# Mutating a minibinder against an Idiomarina histidine phosphatase family protein

Target, a histidine phosphatase family protein from Idiomarina: MALADTYTLYFTRHMEKADDKTDPELSLVGKQRAQVLAQVLKNSNIEAIFSTQFKRTQQTAESLANYLGLPVENYPSKDFKGIMTSIKGLKKNALIVGHSNTVSELIKAAGGTAKALEEDEYGDLFQVVVSDDSVVTNRLYIPVVQ

Starting binder: QLLIEYFEEYVFYDDETGAKTTITINMIFFDGGRIIVIIRIEVEFPNGDINKQEIVLESRDSNVKLLLKKKQ

In silico complex, binder last:
Amino acid sequence: MALADTYTLYFTRHMEKADDKTDPELSLVGKQRAQVLAQVLKNSNIEAIFSTQFKRTQQTAESLANYLGLPVENYPSKDFKGIMTSIKGLKKNALIVGHSNTVSELIKAAGGTAKALEEDEYGDLFQVVVSDDSVVTNRLYIPVVQ
Amino acid sequence: QLLIEYFEEYVFYDDETGAKTTITINMIFFDGGRIIVIIRIEVEFPNGDINKQEIVLESRDSNVKLLLKKKQ
């Protein structure tokens, strides 16, 4: 297997939560959007999946992880530069699921460009394409389809 | 089976890196209401590196669309 010339890191906030209780699960809409996320990424050669320990972030990654037969690796919600150095060192396509207040910081730590998400903003998927020291950030939207 | 097909293409240049991003969107409508959306994203870097990603979505709702937001 040859090393890739480029790799892509995908970042998304967890999908819609069911309520405001401690460690809420995804709502029905959130689960539907997470299934669309899996469809969006199933042909993107994802080789690693990362999430924080919360139900909503884990459930956001679950459909893709199950489809690919990959574990969801937990990461702590701190030391974003250290985390991104480790993830970028893999030189693999990856999905990273975070939170409205952390996704932009993770993207910046990866070398990309992003503004903070609004608290009620769901469905953004950031594609950070890496070639050596050059980084391009593209912002996509994951719809709910029925 | 195929009723109609739409094609759109968008090209963006990143002034900081010199990279060129090309996004093509193909929407295919079938009788019975099935819609297939194919999105291809190509990023070409000045050093000659090319990254290609393909997204295929199936829906029965014509509002299925991915939108690339140009950064400021």
């Amino acid at each position: 297997m040859a090393l890739a010339d480029t790799y892509t890191l995908y970042f998304t906030r967890h999908m819609e939560k069911a309520d405001d209780k401690t460690d809420p699960e995804l709502s029905l809409v959130g689960k539907q959007r997470a299934q669309v996320l899996a469809q969006v990424l199933k042909n993107s050669n994802i080789e690693a999946i990362f999430s924080t320990q919360f139900k909503r972030t884990q459930q956001t990654a679950e459909s893709l992880a199950n489809y690919l037969g990959l574990p969801v690796e937990n990461y702590p919600s701190k030391d974003f530069k250290g985390i991104m150095t480790s993830i970028k060192g893999l030189k693999k396509n990856a999905l990273i699921v975070g939170h409205s207040n952390t996704v932009s910081e993770l993207i910046k730590a990866a070398g990309g460009t992003a503004k903070a998400l609004e608290e009620d903003e769901y469905g953004d998927l950031f594609q950070v394409v890496v070639s050596d020291d050059s980084v391009v950030t593209n912002r996509l939207y994951i719809p709910v389809v029925q | 089976q195929l009723l109609i097909e739409y094609f759109e293409e968008y090209v963006f240049y990143d002034d900081e890196t010199g990279a060129k991003t090309t996004i093509t969107i193909n929407m295919i409508f079938f009788d019975g209401g099935r819609i297939i959306v194919i999105i291809r994203i190509e990023v070409e870097f000045p050093n000659g590196d090319i990254n290609k990603q393909e997204i295929v979505l199936e829906s029965r709702d014509s509002n299925v669309k991915l939108l690339l937001k140009k950064k400021q």

All structures and binding effects here were computed, not measured.

## Leu68Lys

With Leu68Lys in place, predicted binding was weaker than for the starting design, which remained the template. Leu68, in the binder's helix, had only grazed target Arg139. Lysine formed salt bridges with target Glu121 and Asp124 and reached Tyr141, but sat near the positive Arg139. Binder Val64 and Leu66 also lost their contacts, so the new charge pairs may have cost more than they returned.

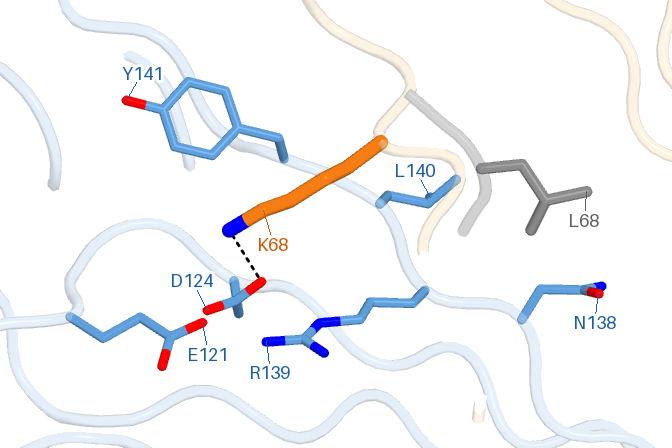
Leu68Lys, with the old side chain gray, the new one orange and target residues blue, including Glu121, Asp124, Arg139 and Tyr141. Dashes in these pictures mark polar contacts in a single prediction; some don't hold up in repeat predictions, and the text doesn't count them.

## Leu66Ala

The Leu66Ala mutant was modelled as the stronger binder and became the template. Both side chains at this helix position touched target Tyr141. Elsewhere, binder Leu57 gained target Val36 and Pro143, Asp61 replaced Val64 against target Val145, and contacts with target Asp5 and Ser44 lapsed. The smaller residue probably let the binder settle differently.

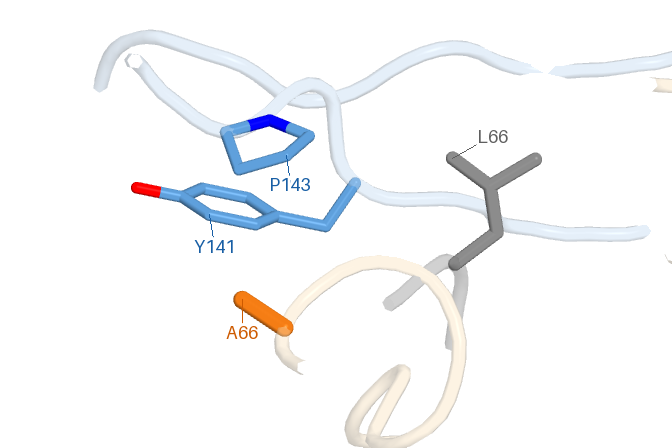
Leu66Ala beside target Tyr141 and Pro143, with the old binder overlaid on the new pose.

## Asp49Ala and Lys71Asn

Carrying Asp49Ala and Lys71Asn, the binder was expected to attach about as firmly as the template, so neither was kept. On strand 4, alanine removed a negative charge near target Asp5 and Asp132, but also a hydrogen bond to Ser131; these effects may have cancelled. Binder loop residue 71 lost its faint contact with target Arg139.

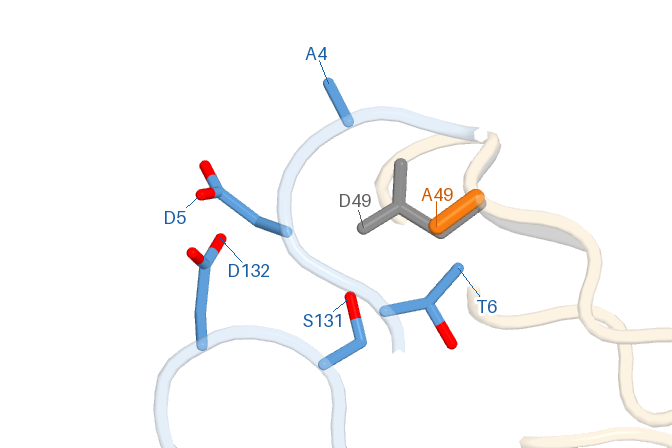
Asp49Ala near target Asp5, Thr6, Ser131 and Asp132.

## Asp49Glu and Asp61Thr

Predicted affinity with Asp49Glu and Asp61Thr was severely compromised, and the pair was dropped. Glu49 lay against target Ala4 and Thr6 without the hydrogen bond to Ser131. In the loop before the binder's helix, Thr61 lost aspartate's hydrogen bond to the target's Gln146 backbone and only brushed Val145. Either change could have caused the decline.

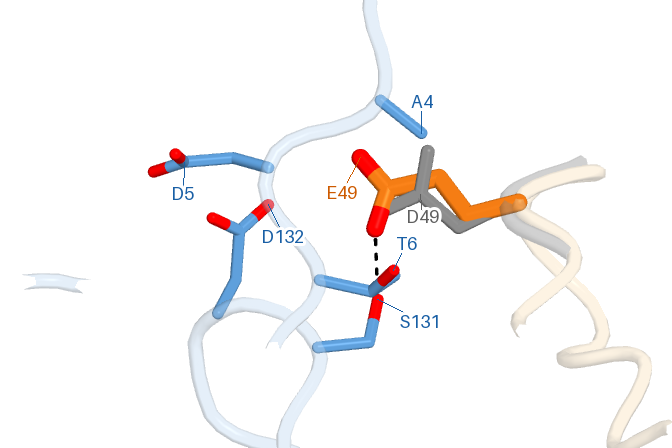
Asp49Glu near target Ala4, Thr6 and Ser131.

## Glu58Ser

The Glu58Ser mutant's affinity was estimated to be far below the template's, and it was discarded. Glu58, on strand 4, had merely skimmed target Gln39, and serine made no lasting contact, which explained little. However, binder Leu57 lost target Val36 and Pro143, and binder Ser59 lost target Val145, suggesting an indirect effect on how the strand sat.

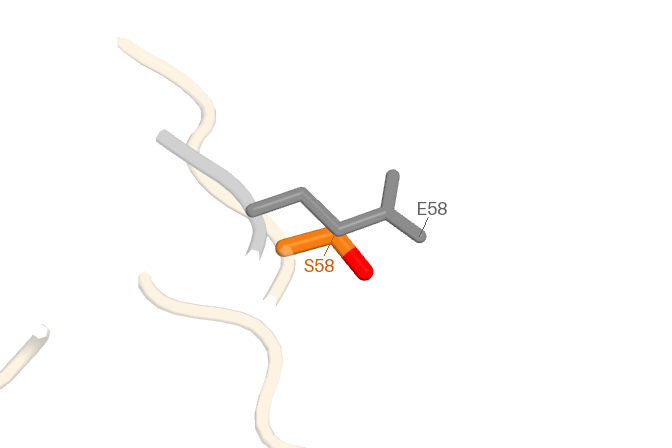
Glu58Ser, with no target residue close enough to draw.

## Leu68Ile and Lys71Asn

With Leu68Ile and Lys71Asn in place, computed binding was about the same, and the template stood. Neither leucine nor isoleucine at binder position 68 engaged the target steadily. Asn71 rested more closely on target Arg139 than lysine had, without evident benefit.

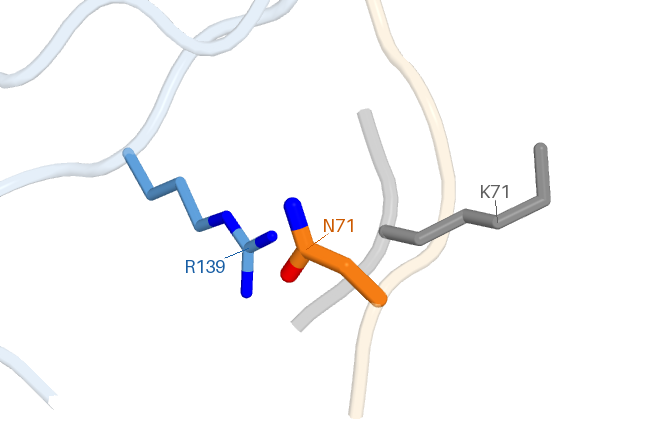
Lys71Asn beside target Arg139.

## Ile55Leu and Lys71Asn

Built from the template, the mutant with Ile55Leu and Lys71Asn was predicted to be the stronger binder, and both mutations were carried forward. On strand 4, Ile55 had touched only target Val40, whereas leucine also reached Tyr10 and Leu140. Binder Gln53 drew against target Thr8, Tyr10 and Ser44, while position 71 stayed marginal. Leucine branches farther from the backbone and may have fitted this hydrophobic patch better, though neither mutation was tested alone.

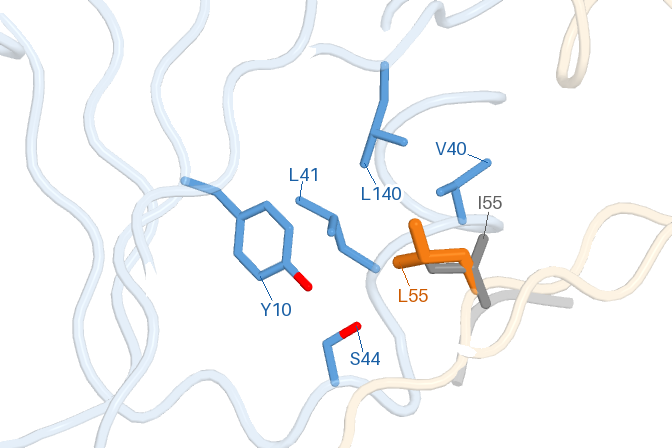
Ile55Leu among target Tyr10, Val40, Ser44 and Leu140.

## Glu16Lys and Lys70Pro

With Glu16Lys and Lys70Pro, the binder was expected to hold about as firmly as the new template, which was retained. Binder loop position 16 had no steady contact either way. Proline gave up Lys70's salt bridge with target Asp124 and its contact with Tyr141, but also removed a positive charge near Arg139, perhaps an even trade.

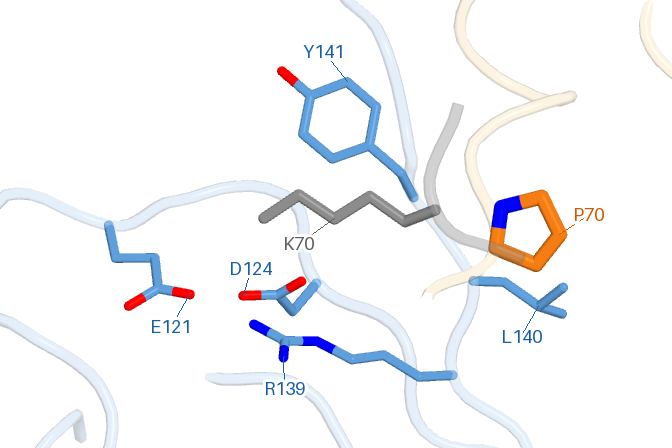
Lys70Pro near target Asp124, Arg139 and Tyr141.

## Asn51Thr

Modelled affinity fell with Asn51Thr, so it was not kept. From strand 4, Asn51 had hydrogen-bonded to target Thr6 and Thr8. Threonine retained only the contact with target Val129, and binder Gln53 no longer lay against target Tyr10. The shorter side chain apparently could not reach the amide's partners.

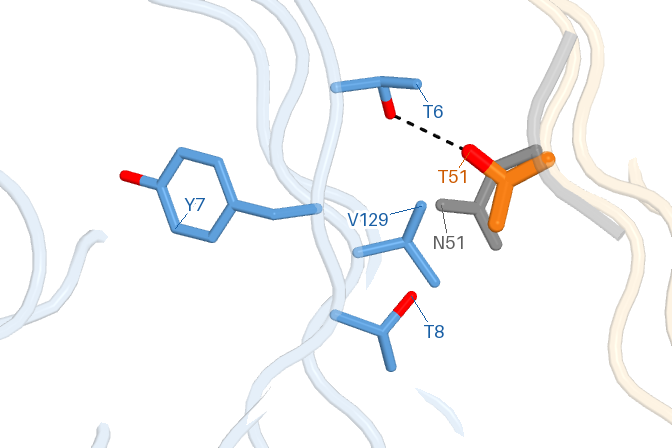
Asn51Thr beside target Thr6, Thr8 and Val129.

## Leu67Val

The estimated affinity of Leu67Val was lower than the template's, and leucine stayed. Both residues at this helix position touched target Pro143. The losses appeared elsewhere: binder Asp49, Leu55 and Ala66 came away from target Thr6, Leu140 and Pro143, respectively. Valine, shorter and less suited to helices, may have shifted the binder.

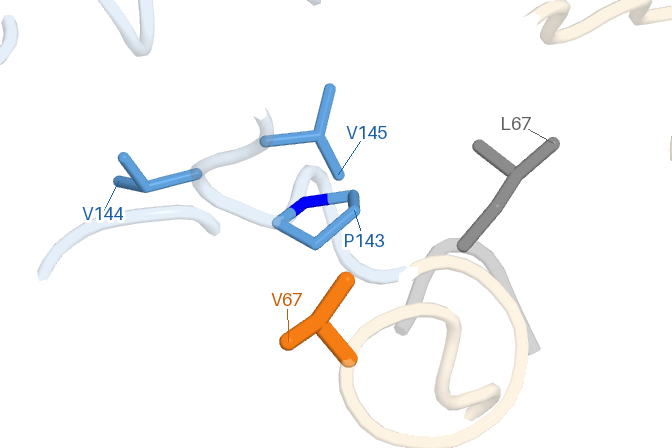
Leu67Val near target Pro143, Val144 and Val145, with the old binder overlaid on the new pose.

## Ile41Asn

With Ile41Asn, predicted binding was weaker, and the template was unchanged. Ile41, on strand 3, had rested against target Gln127 and Leu140. Asparagine hydrogen-bonded to Gln127 but lost Leu140, and binder Gln53 slipped from target Ser44. The new bond seemingly did not repay the lost hydrophobic contact.

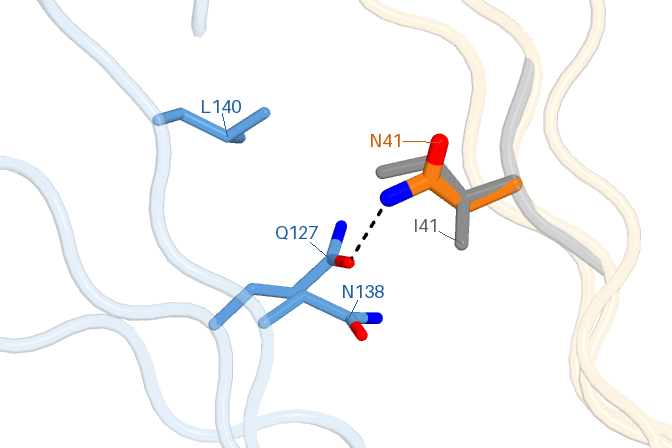
Ile41Asn beside target Gln127, Asn138 and Leu140.

## Ile50Ser and Leu67Lys

The mutant combining Ile50Ser and Leu67Lys was modelled as much the weaker binder and was set aside. Ser50, on strand 4, gained a backbone hydrogen bond to target Thr6, while residue 67 moved from target Pro143 to Tyr141. Binder Lys69 gained polar contacts with target Asp124 and Arg139, but binder Gln53, Leu55 and Asp61 lost packing against target Tyr10, Leu140 and Val145. This looked like a poor exchange, though the mutations' effects could not be separated.

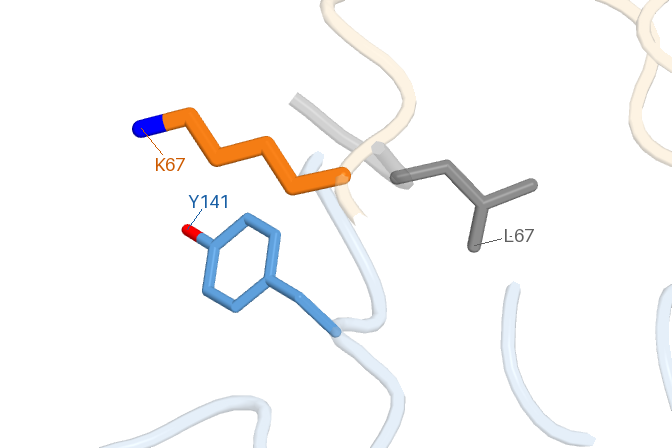
Leu67Lys beside target Tyr141, with the old binder overlaid on the new pose.

## Phe45Thr and Asn63Tyr

Carrying Phe45Thr and Asn63Tyr, the binder was expected to attach far less firmly, and neither was adopted. In the template, Phe45 on strand 3 covered target Val129, Ser131, Ser134 and Val136, and Asn63 in the helix hydrogen-bonded to the target's Val144 backbone. The mutant could not be placed reliably, so its contacts were unknown. Losing either the ring or the hydrogen bond could have mattered.

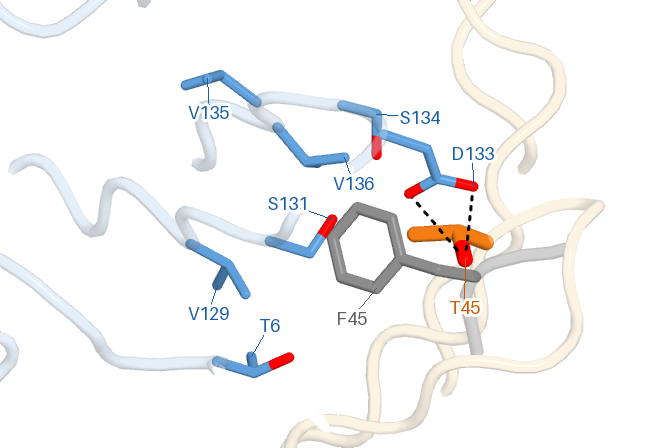
Phe45Thr with target Val129, Ser131, Ser134 and Val136.

## Leu55His and Leu57Ile

Computed affinity was reduced with Leu55His and Leu57Ile, so both strand 4 leucines stayed. His55 kept target Tyr10 and Val40 and added hydrogen bonds to Ser44 and the Val40 backbone, but lost Leu140. Ile57 held target Val40 and Pro143 while losing Val36, Gln39 and Val145. Together, they probably covered the hydrophobic surface less well.

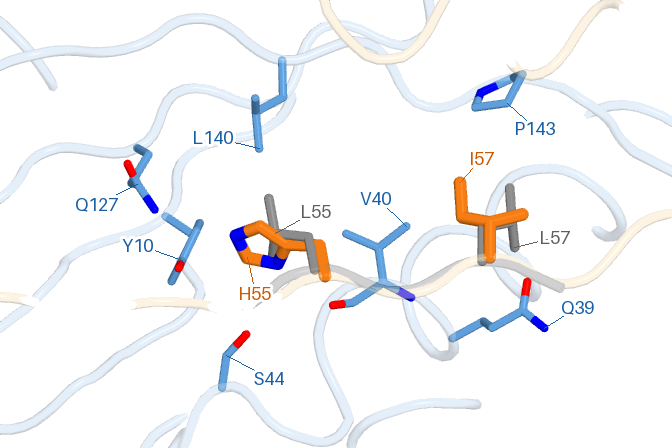
Leu55His and Leu57Ile among target Tyr10, Val40, Ser44, Leu140 and Pro143.

## Lys69Arg

The Lys69Arg mutant's affinity was estimated to be close to the template's, and it was not carried forward. Lys69, in the helix, had no stable contact in this template. Arginine reached target Tyr141, but that contact apparently added little.

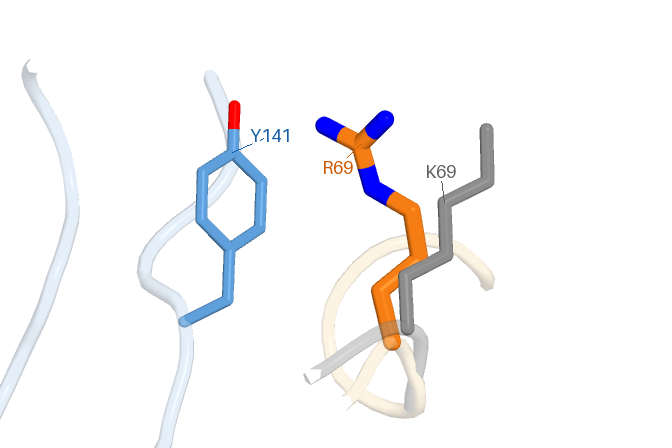
Lys69Arg beside target Tyr141.

## Leu57Tyr

With Leu57Tyr in place, predicted binding was far weaker, and leucine was retained. Tyrosine kept target Val40, Pro143 and Val145 but lost Val36 and Gln39. Binder Leu55, Asp61 and Asn63 also lost their contacts with target Leu140, Val145 and Val144, while binder Leu67 and Lys69 gained polar ones. The ring was probably too bulky to fit without displacing its neighbours.

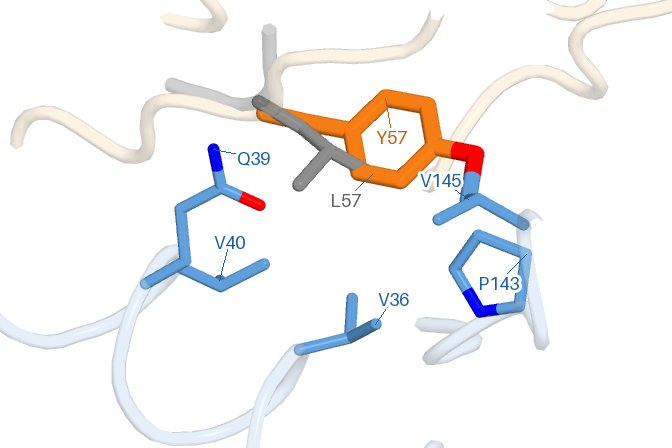
Leu57Tyr among target Val36, Gln39, Val40, Pro143 and Val145.

## Asn71His

The Asn71His mutant was modelled as neither stronger nor weaker than the template, which kept asparagine. From the binder's tail, asparagine had grazed target Arg139, and histidine only brushed Arg139 and Leu140, consistent with a peripheral position.

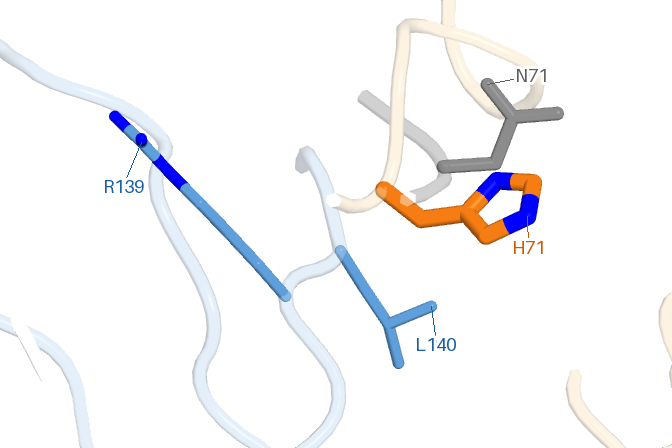
Asn71His near target Arg139 and Leu140.

## The best design and what this target wants

The best design carried Leu66Ala, Ile55Leu and Lys71Asn. It was predicted to bind far better than the starting binder, with a confidently modelled interface.

Final sequence: QLLIEYFEEYVFYDDETGAKTTITINMIFFDGGRIIVIIRIEVEFPNGDINKQELVLESRDSNVKALLKKNQ

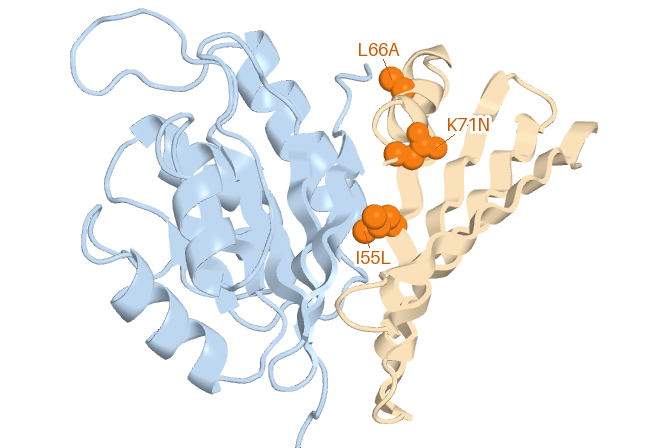
The final complex, with the target pale blue, the binder pale orange and side chains that differ from the start as orange spheres.

The predictions favored closely fitting hydrophobic side chains on the binder's strands: Leu55 against target Tyr10, Val40 and Leu140; Leu57 between target Val36, Val40 and Pro143; and Ile41 against target Leu140. Binder Phe45, over target Val129 and Val136, probably belonged with them, although it was changed only in a pair. In the binder's helix, the preference was for a small alanine at 66 and leucine at 67.

Among the binder's polar residues, the predictions favored Asn51, hydrogen-bonded to target Thr6 and Thr8, and Glu58, despite its minimal direct contact. Paired mutations gave less certain support for keeping Asp61 and Asn63, which bonded to the backbone of the target's tail. Binder positions 16 and 69 to 71 tolerated the substitutions tried.

The changes to avoid, by these predictions, were polar residues on the hydrophobic patches, an aromatic ring at 57, and shorter side chains at 51, 58 or 67. New salt bridges and hydrogen bonds did not improve computed binding when hydrophobic packing was lost along the way.